# Side-chain replacements in a minibinder against a chemoreceptor zinc-binding protein

The starting design was a 76-residue minibinder that rested its second and third helices against a mostly helical site on the target, a chemoreceptor zinc-binding domain-containing protein from Pseudomonadota.

Target sequence: MYAAHKGKYLLLLHFKLHHQLDWEENMNLDTWIDLLLKGEEAPLPMPKEELVLGGLPIDEAIKAHIAWRENWFQALREHNLTNYGCEQVSADNRCKVGQWIYGPGTEYHNYPEYELLRKKHAEFHQCAGEAVRLHEKGYFAEAIVITKRTLPELSSKVGHSFADLLEAVHNEPNKVDA

Starting binder sequence: MLKNLSPAQQELYEEAKEFVKENGKPKPGSELYDALEDLALDFLVKKSNNGELDKEEIYDLGDFIDDLEKIIEDLR

Co-folded model of the target and the binder:
């Protein structure tokens, strides 16, 4: 238990882990990610050049991920899976985010946050592929459950994993190596 | 009561209203909000498993679940 005297925000910081910092009016990174995941425009939480990982602007990554999910669901809804077959959808290396993860993003392999990002993104594609498989077998309700519950949750984890990796790189940039 | 709802949509709407009556309005992001969504998705699965809905009706009910959450949020 930390004393709550003169600048002793340590106990209050534990209360505020869910709120970040509460005294400033600037956009915080986690809130910015949540707005991007909703498709909303928001003020930047830091200078634009600091929101880039391995040549990939984080906002472009999240927007591309959401666009992929929307195009995929439209294909599922219209029953036209020519470009979204189960094998293609399950692969985590063909979308923009996946190409980064297995290309430029590999320079971050020494950060645990990189592996978490990779895993959550792979889980997203696995679950999207399962929705396609269920749809093809006539289990339409089960495919919708994945679409409405599982995939948005995984997209949120992917988006916040990008934020966690960015913060880790800013805090310890010397781990960017082979 | 709502115009142009399918029988399944009307049934789900009534279940959601009972849920809100018993539990209060769920705030987005709360456990109660997730519980309402689970109720609606379980309803969808049960109707589908009972053979009561064709493919288009299943997807239409899925779209209605999105509308339902907004409708409940806007109730006074």
């Amino acid at each position: 238990m930390y004393a709550a005297h003169k600048g002793k925000y340590l106990l209050l910081l534990h209360f505020k882990l869910h709120h970040q910092l509460d005294w400033e009016e600037n956009m915080n990174l986690d809130t910015w990610i949540d707005l991007l995941l909703k498709g909303e425009e928001a003020p930047l939480p830091m200078p634009k050049e600091e929101l880039v990982l391995g040549g990939l602007p984080i906002d472009e990554a999240i927007k591309a991920h959401i666009a992929w999910r929307e195009n995929w669901f439209q294909a599922l809804r219209e029953h036209n899976l020519t470009n979204y077959g189960c094998e293609q959808v399950s692969a985590d290396n063909r979308c923009k985010v996946g190409q980064w993860i297995y290309g430029p993003g590999t320079e971050y392999h020494n950060y645990p946050e990189y592996e978490l990002l990779r895993k959550k993104h792979a889980e997203f594609h696995q679950c999207a592929g399962e929705a396609v498989r269920l749809h093809e077998k006539g289990y339409f309700a089960e495919a919708i459950v994945i679409t409405k519950r599982t995939l948005p949750e995984l997209s949120s984890k992917v988006g916040h994993s990008f934020a966690d990796l960015l913060e880790a790189v800013h805090n310890e940039p010397n781990k960017v190596d082979a | 009561m709502l115009k142009n709802l399918s029988p399944a949509q009307q049934e789900l709407y009534e279940e959601a209203k009972e849920f809100v009556k018993e539990n209060g309005k769920p705030k987005p992001g709360s456990e109660l909000y997730d519980a309402l969504e689970d109720l609606a998705l379980d309803f969808l699965v049960k109707k589908s498993n009972n053979g009561e809905l064709d493919k288009e009706e299943i997807y239409d009910l899925g779209d209605f679940i999105d509308d339902l959450e907004k409708i409940i949020e806007d109730l006074r």

On helix 2, the binder's Leu41 lay against target Val145, Lys148 and Arg149, and its Leu44 against Ala141 and Ile144. On helix 3, Lys55, Ile58 and Tyr59 gathered around target Phe140. Acidic binder residues formed salt bridges with the target: Asp38 with Arg149, Asp66 with Lys148, and Glu56, Asp60 and Asp63 with Arg77. All structures and outcomes described here are computed predictions, untested by experiment.

## 1. L41Q and Y59E

Together, L41Q and Y59E were predicted to diminish binding severely relative to the starting design, the first reference. Binder Leu41 had covered target Val145, while Tyr59 had met Phe140 and Ile144 and hydrogen-bonded to His135. The variant could not be placed reliably, perhaps because polar groups suited these greasy surfaces poorly.

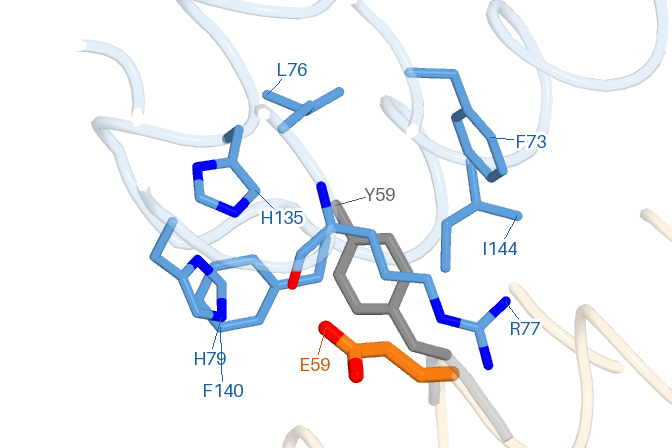
Y59E, with the old side chain gray, the new one orange and target residues, including His135, Phe140 and Ile144, blue. The close-ups each come from a single predicted structure, whose polar contacts are dashed; some don't hold up in repeat predictions, and the text doesn't count them.

## 2. D38Q and D63Y

Computed binding went down with D38Q and D63Y. Gln38 made a hydrogen bond to target Arg149 in place of a salt bridge, and Tyr63 lay against target Arg77 without pairing its charge. Binder Glu56 and Asp60 also lost their bridges to Arg77, although Glu37 gained one to Arg149. Poorer charge pairing was a likely cause.

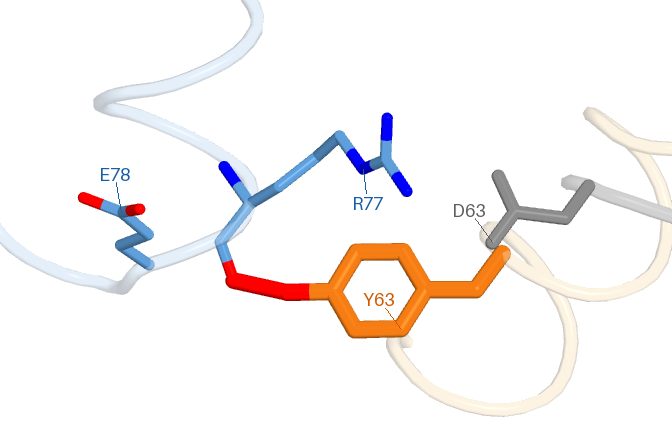
D63Y beside target Arg77 and Glu78.

## 3. K55R

The replacement K55R was predicted to boost binding, and this variant became the reference. Arginine lay against target His79 and Phe140, as lysine had. Elsewhere, binder Glu37 gained a salt bridge to Arg149, Glu56 lost its bridge to Arg77, and Tyr59 left His79. The flat guanidinium group may have fitted the target's rings better, though the contacts alone did not explain the gain.

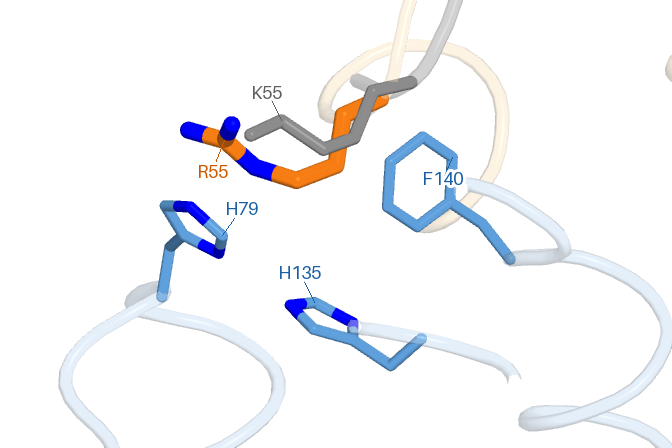
K55R with target His79, His135 and Phe140.

## 4. L41F

L41F was predicted to be damaging. Phenylalanine kept leucine's contacts with target Val145 and Arg149 and also reached Lys148. That lysine gained contacts with binder Asp63 and Asp66 but lost its hydrogen bond to the backbone of Gly62. The larger ring possibly disturbed its seating, which added contacts did not repay.

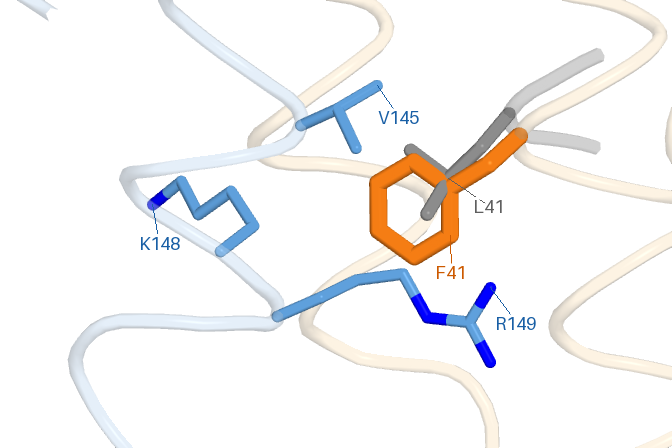
L41F against target Val145, Lys148 and Arg149.

## 5. L44F and G62Q

With L44F and G62Q, computed binding went down sharply, and no dependable binding arrangement emerged. In the reference, binder Leu44 fitted against target Ala141 and Ile144, and the Gly62 backbone hydrogen-bonded to target Lys148. Both replacements added bulk, so either might have crowded the interface.

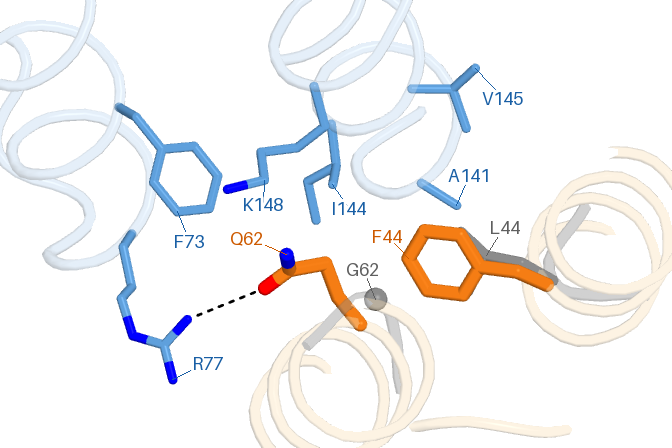
L44F and G62Q near target Ala141, Ile144 and Lys148.

## 6. D34E and R55E

The pair D34E and R55E was predicted to diminish binding. Position 34 lost a marginal contact with target Arg149. Glu55 stayed against target His79 and Phe140 and hydrogen-bonded to the histidine, but binder Glu37 lost its bridge to Arg149, Tyr59 its contact with Phe140, and Gly62 its bond to Lys148. These wider losses may have outweighed the new bond.

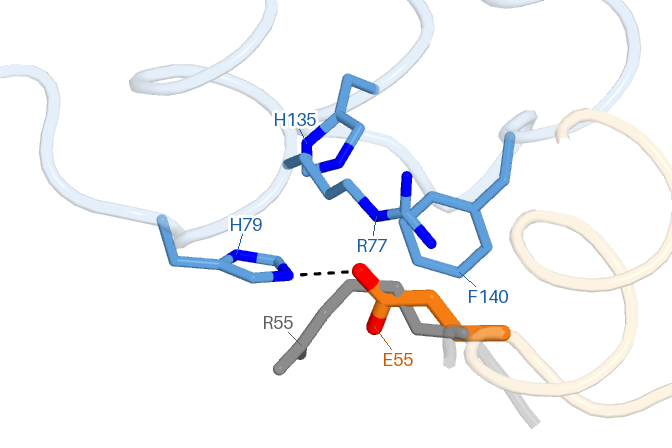
R55E with target Arg77, His79, His135 and Phe140.

## 7. R55L

On its own, R55L was predicted to be highly damaging. Leucine retained the contact with target Phe140 but no longer reached His79. Binder Tyr59 stopped packing against His135 and Phe140 and bonded to the target backbone at Leu76, while Leu44 parted from Ala141. A long side chain with a polar tip at position 55 seemed to help keep other interface residues seated.

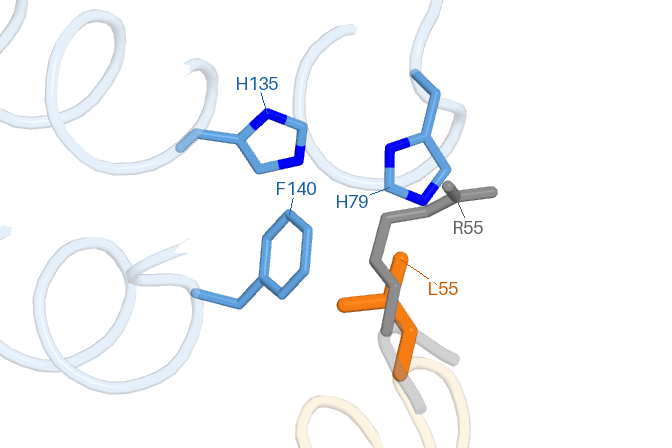
R55L beside target His79, His135 and Phe140.

## 8. L44E

L44E was predicted to diminish binding greatly. Leucine had covered target Ala141 and Ile144, whereas the glutamate variant had no well-defined position on the target. Burying a carboxylate strips away its water, and these nonpolar partners presumably offered nothing in return.

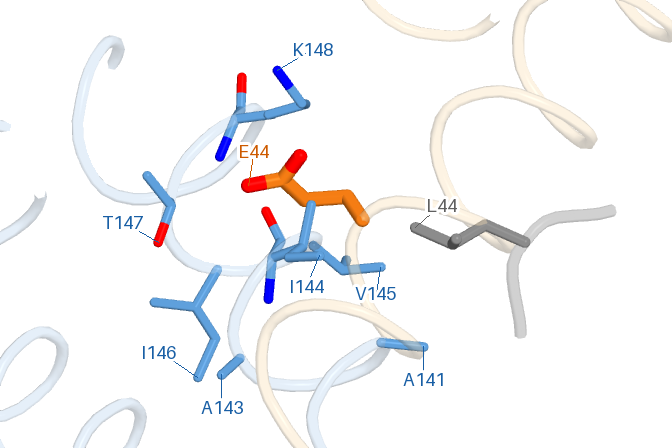
L44E, overlaid on the earlier design's pose, near target Ala141, Ile144 and Val145.

## 9. Y59F and D63K

Combining Y59F with D63K lowered computed binding. Phe59 preserved most of the ring's packing but lost target Phe73 and, lacking a hydroxyl, the hydrogen bond to His135. Lys63 only grazed target Arg77, bringing a like charge where there had been a salt bridge. Either change could have accounted for the decline.

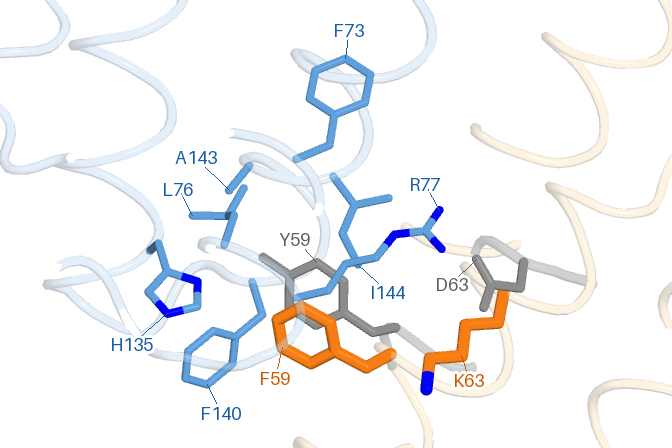
Y59F and D63K with target Phe73, Arg77, His135 and Phe140.

## 10. D63N

Computed binding went down steeply with D63N. Asparagine, similar in shape to aspartate but neutral, touched target Arg77 without forming a salt bridge. Binder Leu41 and Leu44 also lost target Val145 and Ala141, respectively. The charge apparently mattered, although its loss did not explain why this variant fared worse than those containing Tyr63 or Lys63.

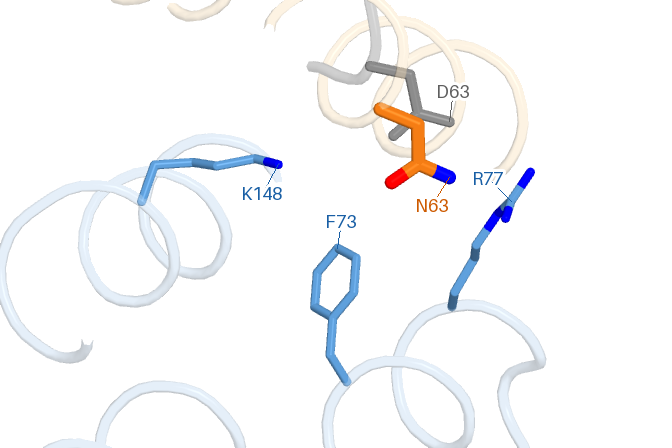
D63N near target Phe73, Arg77 and Lys148.

## 11. N49R and L75D

N49R and L75D were jointly predicted to be advantageous, and both joined K55R in the new reference. Binder Asn49 had only brushed target Glu142, whereas the longer, positive arginine formed a salt bridge with it. Position 75, in a binder loop, made no lasting target contact before or after. The bridge was the likelier explanation, but neither replacement was tried alone.

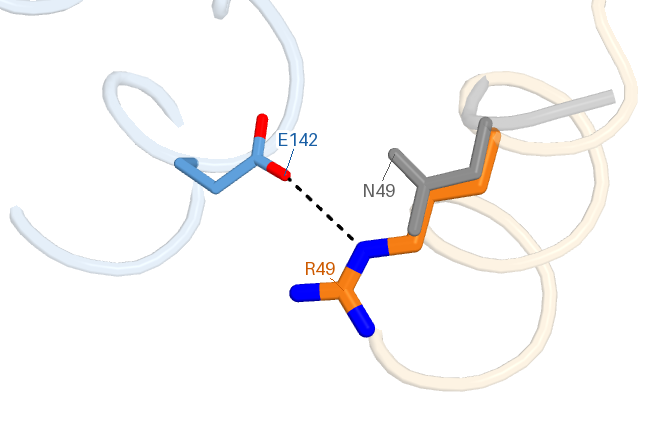
N49R beside target Glu142.

## 12. Y59L and D60E

The variant carrying Y59L and D60E was predicted to bind less well than the new reference. Tyr59 had touched target Phe73, Leu76, Arg77, His135, Phe140 and Ile144; leucine kept only Arg77 and could not hydrogen-bond to His135. Glu60 lost aspartate's bridge to Arg77 despite having the same charge. Shape and reach therefore appeared to matter alongside chemical class.

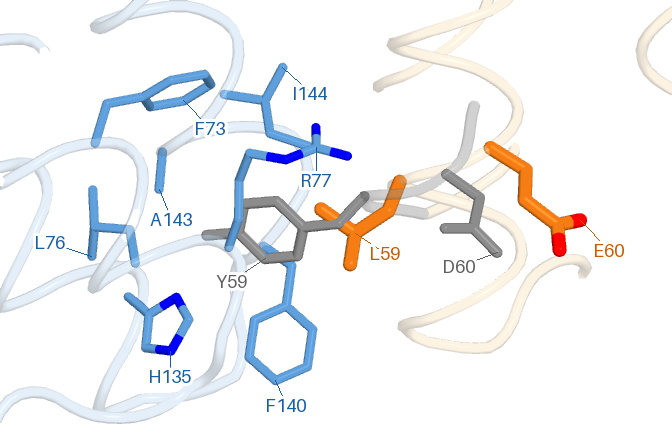
Y59L and D60E among target Phe73, Arg77, His135, Phe140 and Ile144.

## 13. R49E and D63P

R49E with D63P was predicted to be severely damaging, leaving no trustworthy model of the complex. Binder Arg49 had paired with target Glu142, and Asp63 with target Arg77. Glutamate probably repelled Glu142, while proline removed a charge and may have distorted helix 3.

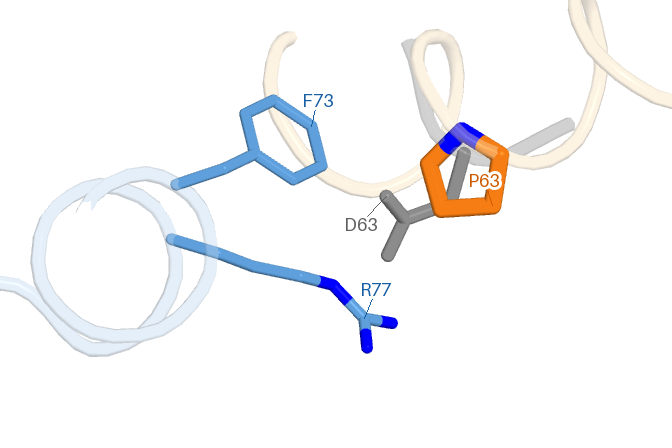
D63P near target Phe73 and Arg77.

## 14. L44K

After L44K, computed binding fell far below that of the reference. Lysine replaced the leucine facing target Ala141 and Ile144, and the binder's placement became uncertain. Since glutamate had behaved similarly, this nonpolar patch seemed to reject a charge of either sign.

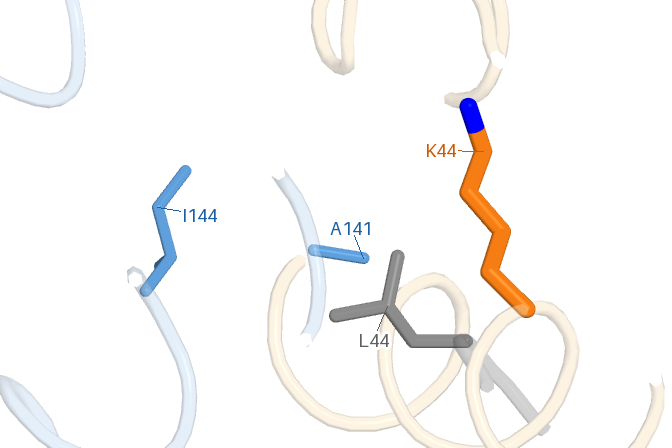
L44K with target Ala141 and Ile144.

## 15. K70E

K70E was predicted to be tolerated, with binding essentially unchanged, and was not carried forward. Neither side chain at this helix 3 position engaged the target persistently, which plausibly made the charge reversal harmless. Binder Asp34 gained a bridge to target Arg149 without evident benefit.

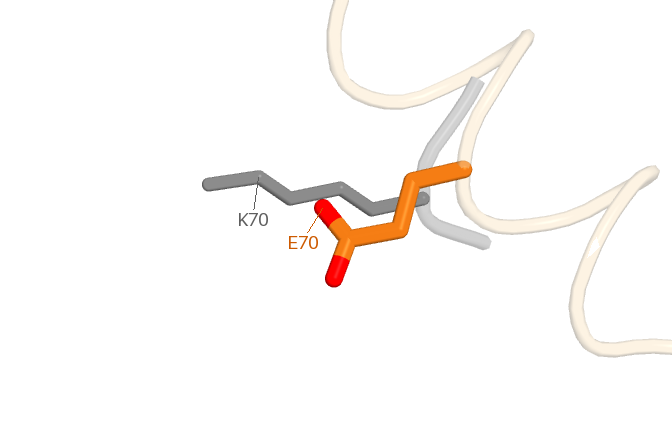
K70E, with no target residue near enough to be drawn.

## 16. D38P and R55W

Introducing D38P and R55W was predicted to diminish binding markedly. Pro38 lost the salt bridge to target Arg149 and may have strained helix 2. Trp55 kept arginine's contacts with target His79 and Phe140 and added Glu78. The contacts pointed toward proline as the cause, but a cost from the bulky tryptophan could not be excluded.

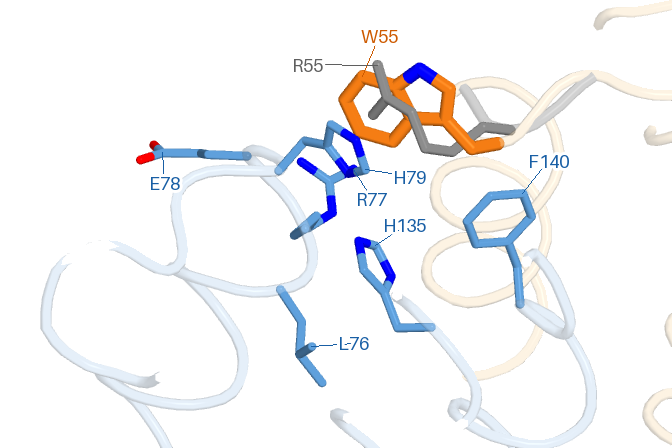
R55W beside target Glu78, His79 and Phe140.

## 17. V45T and R55L

Computed binding went down substantially with V45T and R55L. Thr45 remained at the fringe of target Ala141 and Val145 and lost valine's faint contact with Glu142. Leu55 reached both target His79 and Phe140 this time, yet binder Leu44 and Ile58 parted from Ala141, and Tyr59 from Phe140. R55L alone had caused a large predicted loss and may have sufficed here, even with His79 in contact.

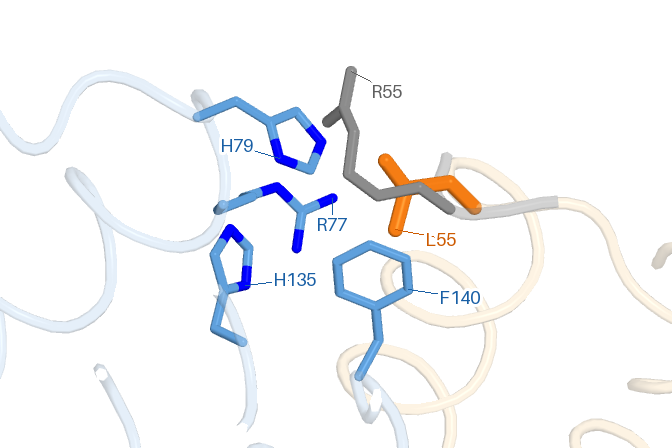
R55L with target Arg77, His79, His135 and Phe140.

## The final design and what the target favors

The best design carried K55R, N49R and L75D. It was predicted to bind far better than the starting design, with a confidently modelled interface.

Final binder sequence: MLKNLSPAQQELYEEAKEFVKENGKPKPGSELYDALEDLALDFLVKKSRNGELDREEIYDLGDFIDDLEKIIEDDR

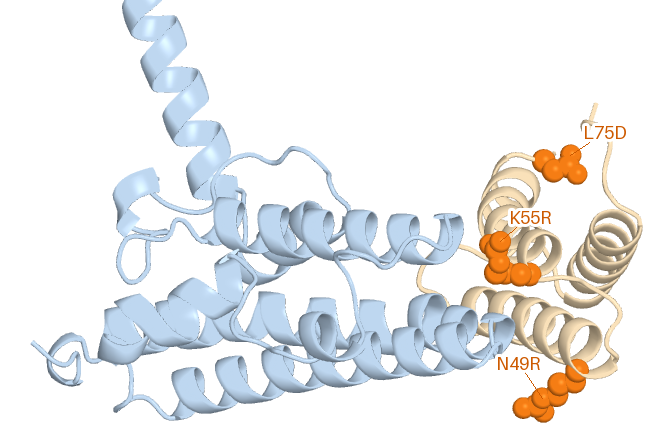
The final complex, with the target pale blue, the binder pale orange and the side chains changed by N49R, K55R and L75D as orange spheres.

The predictions favored a closely fitted nonpolar core: binder Leu41 against target Val145, Leu44 against Ala141 and Ile144, and Ile58, which was never varied, against Phe140 and Ala141. Tyrosine at binder position 59 supplied both broad packing and a hydrogen bond to target His135, although it was only replaced alongside other residues. At position 55, arginine was the best partner tried for target His79 and Phe140.

Around this core, the predictions favored complementary charges: binder aspartates at 38, 60, 63 and 66 facing target Arg149, Arg77 and Lys148, and arginine at 49 facing Glu142. They argued against a charge at 44, phenylalanine at 41, leucine at 55 and loss of the carboxylate at 63. On the weaker evidence of paired replacements, they also favored keeping glycine at 62 and avoiding proline in the binding helices.